Side-chain changes in a nanobody designed against a LysR family regulator

The target was a LysR family transcriptional regulator from Streptomyces hygroscopicus.

Target sequence: MDPRLPRCFLAVTEELHIGRAATRLHMRQPPLSRAIRKLEADLGAPLFDRTAAGVTLTPAGALGRDRGRSELLEATPFS

Starting nanobody, numbered sequentially along the chain: QVQLVESGGGLVQPGRSLRLSCAASGYTFRILYGAWYRQAPGKQRELVASILLDFLTKYADSVKGRFTISRDNGKNTVYLQMNSLKPEDTAVYYCNVDMNDYWGQGTQVTVSS

Folding the sequences together gives this model.
Amino acid sequence: MDPRLPRCFLAVTEELHIGRAATRLHMRQPPLSRAIRKLEADLGAPLFDRTAAGVTLTPAGALGRDRGRSELLEATPFS
Amino acid sequence: QVQLVESGGGLVQPGRSLRLSCAASGYTFRILYGAWYRQAPGKQRELVASILLDFLTKYADSVKGRFTISRDNGKNTVYLQMNSLKPEDTAVYYCNVDMNDYWGQGTQVTVSS
Repeated sequence: MDPRLPRCFLAVTEELHIGRAATRLHMRQPPLSRAIRKLEADLGAPLFDRTAAGVTLTPAGALGRDRGRSELLEATPFS
Repeated sequence: QVQLVESGGGLVQPGRSLRLSCAASGYTFRILYGAWYRQAPGKQRELVASILLDFLTKYADSVKGRFTISRDNGKNTVYLQMNSLKPEDTAVYYCNVDMNDYWGQGTQVTVSS
């Protein structure tokens, strides 16, 4: 089972660059961008701001990054 | 192989409450995103509620103030608390986790006097 969407979100929060996140995930850029847009649409809130200078996090995106990292680190007692 | 199992549906009178559960068997990752959809006969499946982690939620206008979505990280389960049920809430309810293409059988909710 591929947990694609949580991995897509967290990779973009870490790279702050769609192209680098796509490379890390072994994905092409357009599918990654669509997955992020769908997540934002389902939640009714932007998680990223995309500008000519790059990608930055919204307040919701930053909170999701921090909590998502914390939950993944707690996935097993020995990691 | 991931299997989603929705439960907690039933036949209830208007104004009553139900709590739906969604369990993901064969899914070895923590659920970070959960959503509930519903489909009434002859209608399209509609998003009812969604949650990212434990903080960012969205609800359909028709259920705001009555329904609450939540996650239990320890049980790898997503819930939908449905209060003040109305006949128009009658539908089969389906969960989705981490925006995968897997769908379970759903759980029937019928609100009728």

All structures and outcomes described here were predicted by computation, and none was measured.

The first mutant changed binder Tyr27 to Phe and Tyr33 to Arg, both in CDR1. Tyr27 had touched target Pro3, while Tyr33 lay against target Leu39 and Leu43 and hydrogen-bonded to Asp42. In this variant, the predicted interaction was weakened, and the starting design remained the incumbent, the best so far. No reliable pose emerged, perhaps because charged arginine suited the leucines poorly.

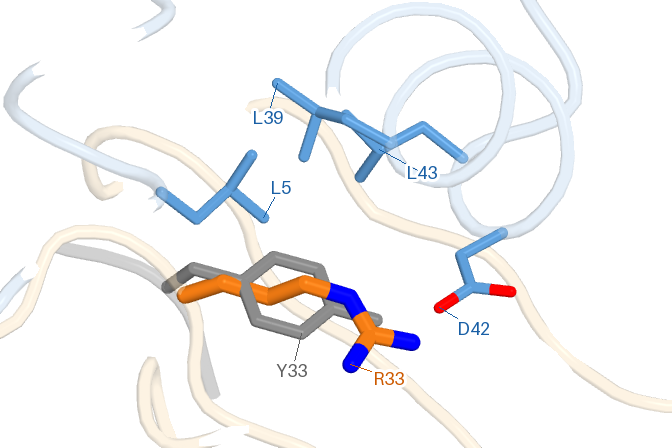
Tyr33 to Arg overlaid on the earlier pose, with the old side chain gray, the new orange, and target Leu5, Leu39, Asp42 and Leu43 blue. Here and below, any dashes link polar atoms that lie close in one sampled model; the text goes by what most predictions agree on, which may be fewer bonds.

The next mutant changed Leu32 to Phe in CDR1 and Leu52 to Phe in CDR2. These leucines had touched target Pro6 and Leu43, respectively. With both changes, the modelled association seemed to improve greatly, and this became the incumbent. Phe32 reached target Pro6, Phe9, Leu10, Gly68 and Leu72, while Phe52 met target Phe9, Leu39, Leu43 and Leu47. The larger rings probably filled a hydrophobic surface spanning several helices, though their separate contributions were unresolved.

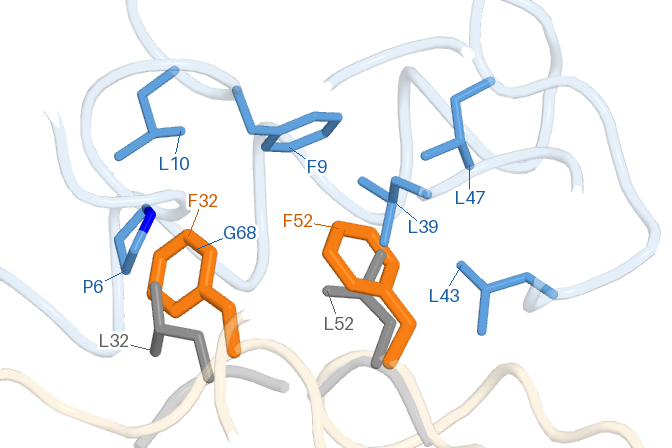
Leu32 to Phe and Leu52 to Phe among target Pro6, Phe9, Leu10, Leu39 and Leu43.

In CDR2, Leu53 to Glu was paired with Leu56 to Ile. Leu53 had covered target Gly64, Arg67 and Gly68, and Leu56 had touched target Leu43 and Ala45. In this binder, the pair sharply reduced predicted binding and was discarded. Glu53 kept only Arg67, and Ile56 traded Ala45 for target Ala60. A carboxylate was probably a poor cover for the helix surface left open by the glycines.

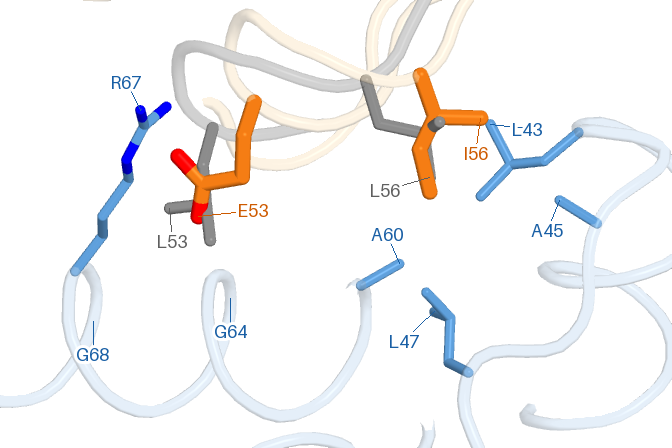
Leu53 to Glu and Leu56 to Ile near target Leu43, Ala45, Ala60 and Arg67.

Ser50 to Asn came with Asp54 to Trp. Ser50 had hydrogen-bonded to the backbone of target Asp42, and Asp54 had formed a salt bridge with target Arg67. Adding these changes was expected to make binding weaker, so the incumbent stood. Asn50 kept the backbone bond and Trp54 lay against target Arg67 and Glu71, but the salt bridge disappeared, as did the bond from binder Tyr33 to Asp42. Either loss could have mattered.

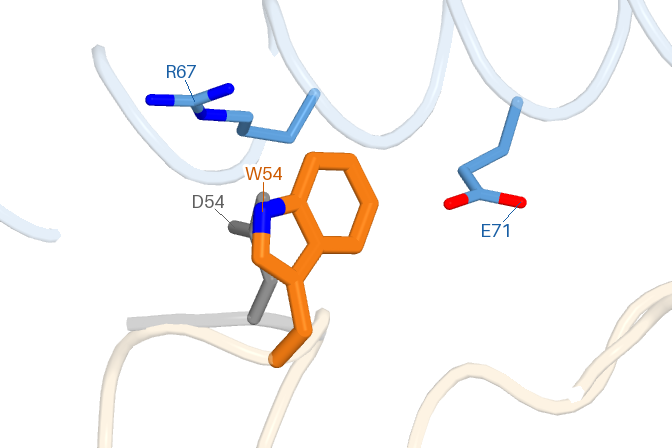
Asp54 to Trp beside target Arg67 and Glu71.

Ser50 to Leu and Phe52 to Ile replaced the same serine and the ring touching target Phe9, Leu39, Leu43 and Leu47. Per the model, binding fell far below that of the incumbent. Leu50 could not supply the hydrogen bond, and Ile52 no longer reached Phe9 or Leu47, suggesting losses in both polar and hydrophobic contact.

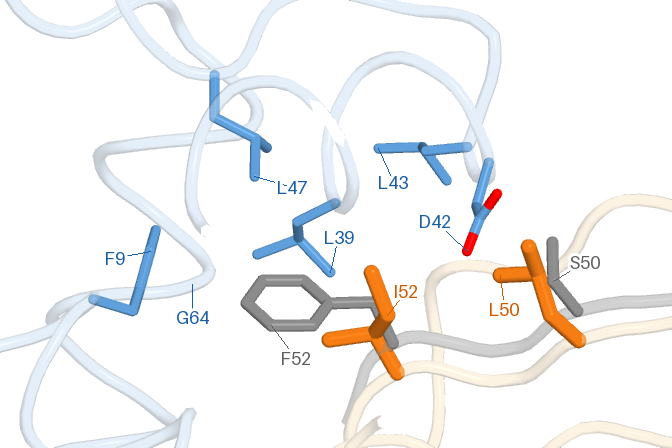
Ser50 to Leu and Phe52 to Ile near target Phe9, Asp42, Leu43 and Leu47.

Phe32 to Asp and Leu56 to Tyr altered residues resting on the target's Phe9 patch and on its Leu43 and Ala45, respectively. In this variant, the computed interaction was greatly weakened, and both changes were dropped. The binder could not be placed reliably, plausibly because burying aspartate among nonpolar residues was costly.

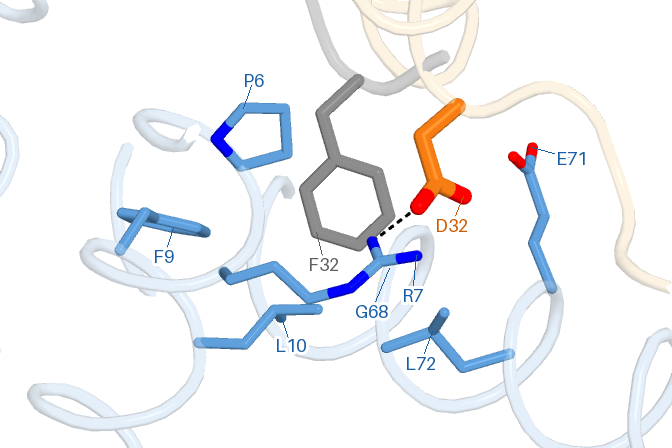
Phe32 to Asp with target Pro6, Phe9, Leu10 and Leu72.

Ser50 to Phe and Asp54 to Glu revisited the partners of target Asp42 and Arg67. With these changes, the predicted association seemed to deteriorate badly, leaving the incumbent in place. There was no dependable pose. Since glutamate preserved the charge, crowding at position 50 was the likelier cause.

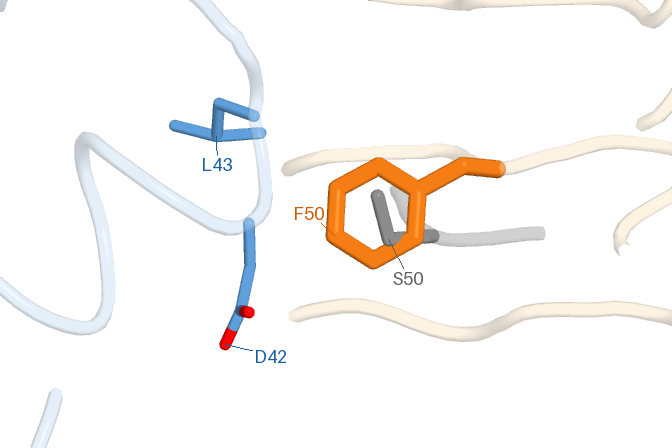
Ser50 to Phe beside target Asp42 and Leu43.

Asn100 to Ser changed a CDR3 residue with no lasting target contact. In this binder, it did not appreciably alter predicted binding and was not kept. Serine found no steady partner either, consistent with a position outside the interface.

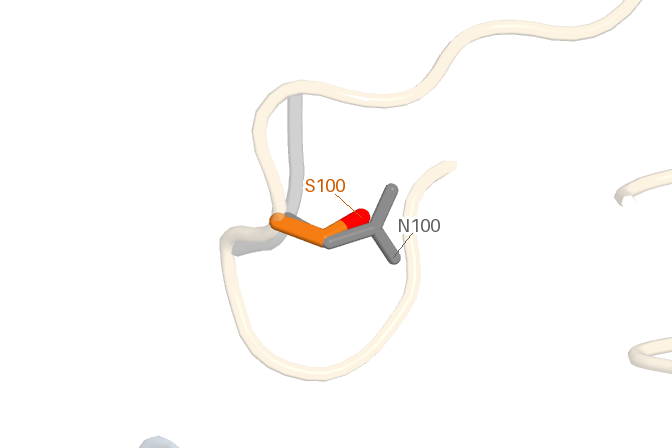
Asn100 to Ser, with no target residue near enough to draw.

Arg30 to Asn shortened a CDR1 side chain that had touched target Ala75. Adding it was expected to leave binding about the same, and the incumbent stayed. Asn30 hydrogen-bonded to the backbone of target Glu71, but binder Asp54 lost its salt bridge and binder Phe32 lost target Leu72, possibly cancelling the gain.

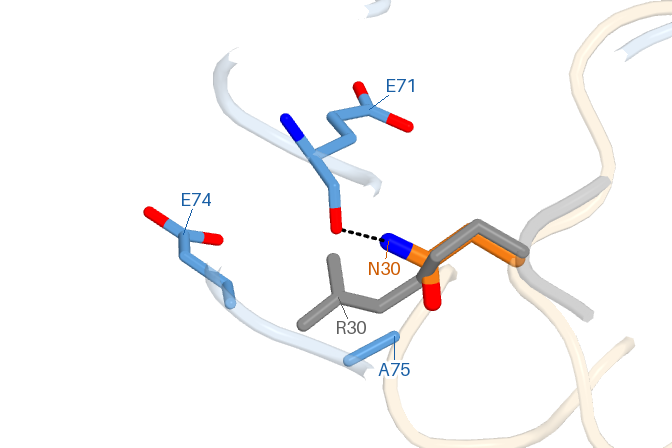
Arg30 to Asn near target Glu71, Glu74 and Ala75.

Ile31 to Arg accompanied Phe32 to Leu. Ile31 had only grazed target Glu71, whereas Phe32 had spanned the patch between target Pro6 and Leu72. Per the model, binding moved steeply downward, and the pair was rejected. No convincing pose formed. The starting design had docked with Leu32, so the new arginine may have compounded the loss of the ring.

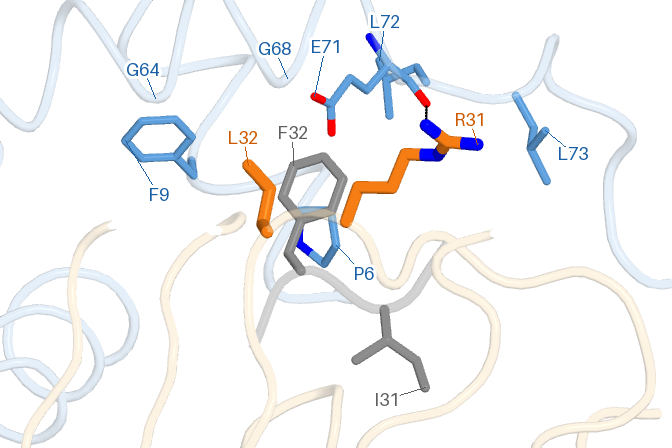
Ile31 to Arg and Phe32 to Leu near target Pro6, Phe9, Glu71 and Leu72.

Arg30 to Ser again replaced the residue touching target Ala75. In this variant, the predicted interaction was strengthened, giving a new incumbent. Ser30 sat against target Glu71 and hydrogen-bonded to it. Unlike asparagine, the small hydroxyl side chain apparently gained its bond without disturbing other contacts.

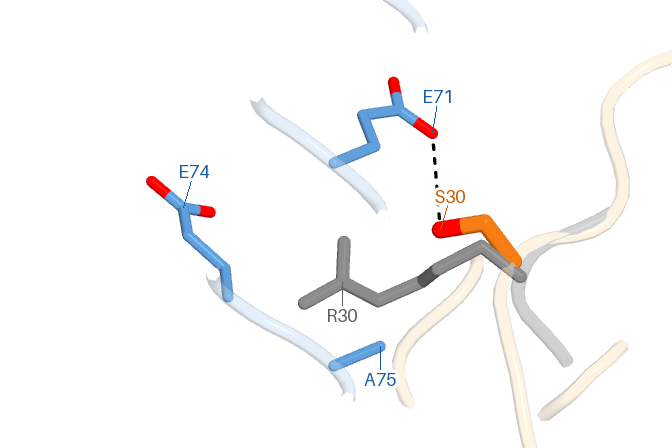
Arg30 to Ser near target Glu71, Glu74 and Ala75.

Ser30 to Asn was combined with Ile51 to Pro. Ser30 had bonded to target Glu71, while Ile51 had scarcely reached target Leu43. With this pair, the modelled association seemed to deteriorate severely, and neither change was kept. The binder adopted a different pose, with Asn30 brushing target Gly44 and the Pro51 backbone bonding to target Arg67. Asparagine had been tolerated earlier, so proline may have distorted CDR2.

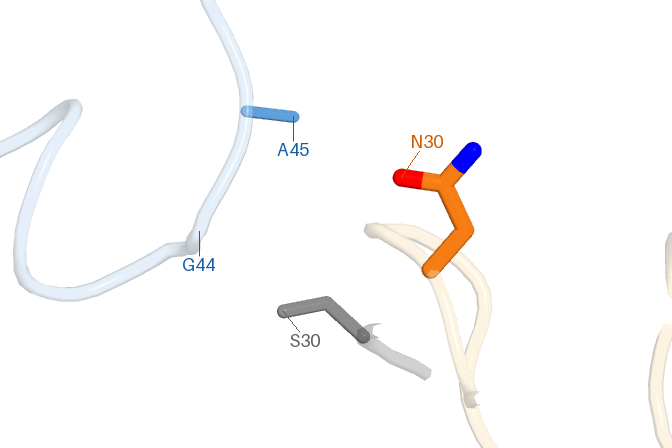
Ser30 to Asn near target Gly44 and Ala45, with the earlier binder overlaid on the mutant's pose.

Ser30 to Thr and Tyr33 to Ile changed the hydrogen-bond partners of target Glu71 and Asp42. In this binder, they reduced predicted binding and were set aside. Thr30 still touched Glu71, and Ile33 touched target Leu39 and Leu43, but both bonds were gone. Packing alone apparently could not replace them.

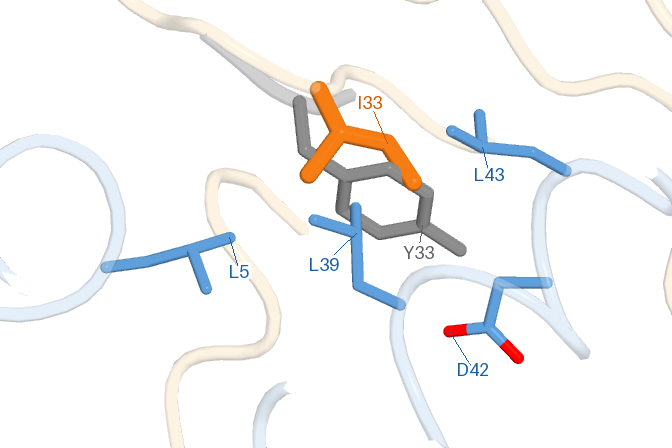
Tyr33 to Ile among target Leu5, Leu39, Asp42 and Leu43.

Leu53 to Phe came with Lys58 to Asn. Leu53 had rested on target Gly64, Arg67 and Gly68, and Lys58 on target Leu43 and Gly44. Adding both was expected to make binding tighter, and this mutant became the incumbent. Phe53 kept the leucine's contacts and added target Glu71, while Asn58 hydrogen-bonded to the backbone of target Asp42. The flat ring over the glycines, the new bond, or both could have helped.

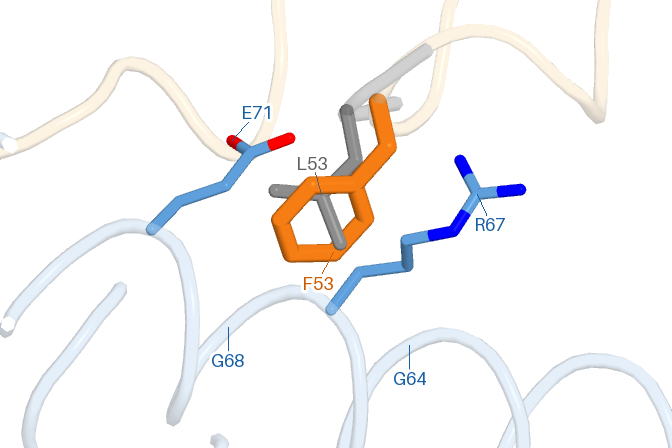
Leu53 to Phe beside target Gly64, Arg67, Gly68 and Glu71.

Thr28 to Ser was paired with Met99 to Gln. Thr28 had skimmed target Thr76, and Met99 had contacted target Leu5, Lys38, Leu39 and Asp42. Per the model, binding moved neither clearly up nor down, so the incumbent remained. Ser28 stayed peripheral. Gln99 kept Leu5 and bonded to the backbone of target Ala35, perhaps offsetting the lost packing.

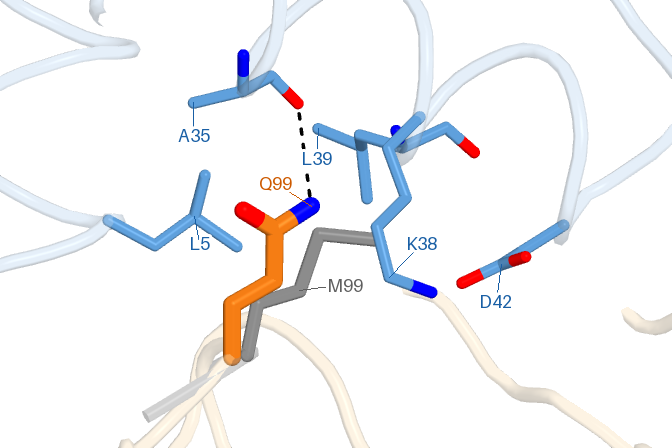
Met99 to Gln near target Leu5, Ala35, Lys38, Leu39 and Asp42.

Tyr27 to Phe was joined by Leu56 to Val. Tyr27 by then only grazed target Pro6, while Leu56 lay against target Leu43 and Ala45. In this variant, the computed interaction was much weakened, and the pair was dropped. Phe27 and Val56 made only marginal contact, and binder Phe29 lost target Arg4, Pro6 and Arg7. Valine may have been too short, although a shift in CDR1 could also have contributed.

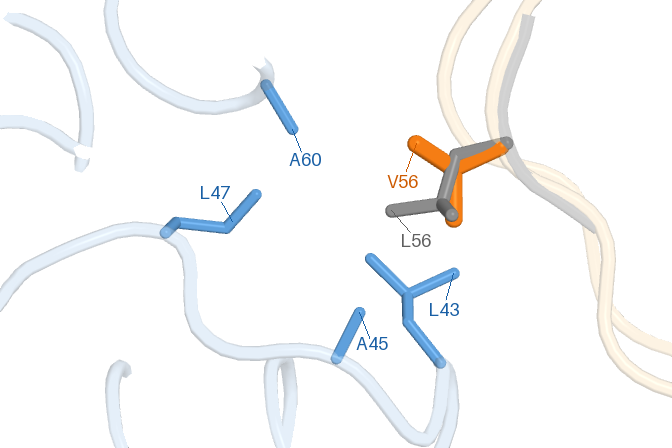
Leu56 to Val near target Leu43, Ala45, Leu47 and Ala60.

Phe52 to Gly came with Asp98 to Glu. Phe52 had nestled among target Phe9, Leu39, Leu43, Leu47 and Gly64, and Asp98 had touched target Leu5 and Pro6. With these changes, the predicted association seemed to deteriorate sharply, and the incumbent stood. No trustworthy pose remained, probably because removing the ring left a gap in the hydrophobic core of the interface.

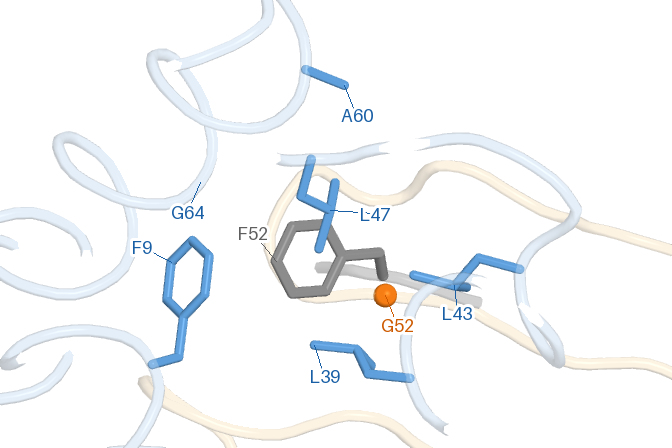
Phe52 to Gly overlaid on the earlier pose, near target Phe9, Leu39, Leu43 and Leu47.

The best design carried Arg30 to Ser, Leu32 to Phe, Leu52 to Phe, Leu53 to Phe and Lys58 to Asn. It had a confidently modelled interface and was predicted to bind far better than the start.

Its sequence was: QVQLVESGGGLVQPGRSLRLSCAASGYTFSIFYGAWYRQAPGKQRELVASIFFDFLTNYADSVKGRFTISRDNGKNTVYLQMNSLKPEDTAVYYCNVDMNDYWGQGTQVTVSS

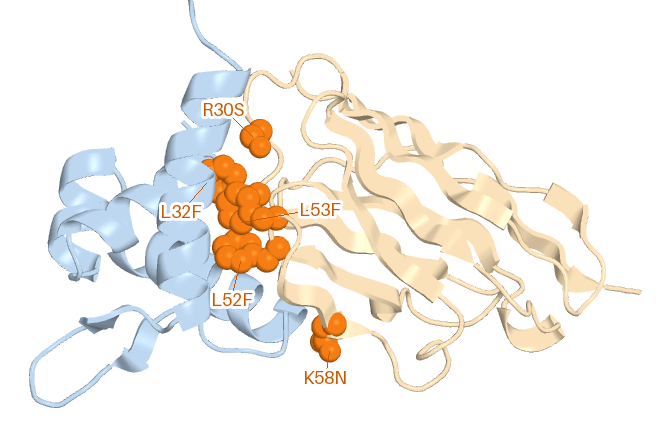
The final complex, with the target pale blue, the binder pale orange and the changed side chains as orange spheres.

Overall, the predictions favored aromatic rings at binder positions 32 and 52, covering the hydrophobic surface around target Phe9, and a large nonpolar side chain at 53, over target Gly64 and Gly68. Around this core they favored well-placed polar partners: binder Ser30 for target Glu71, binder Tyr33 for target Asp42, binder Ser50 and Asn58 for that aspartate's backbone, and binder Asp54 for target Arg67. Leucine remained the choice at binder position 56, while 99 and 100 tolerated the polar replacements tried.

The predictions disfavored mutants that put charge on the nonpolar surface, shrank the core rings, enlarged binder Ser50 or placed proline at 51. Most changes came in pairs, however, and only the gain from Ser30 could be assigned to a single residue.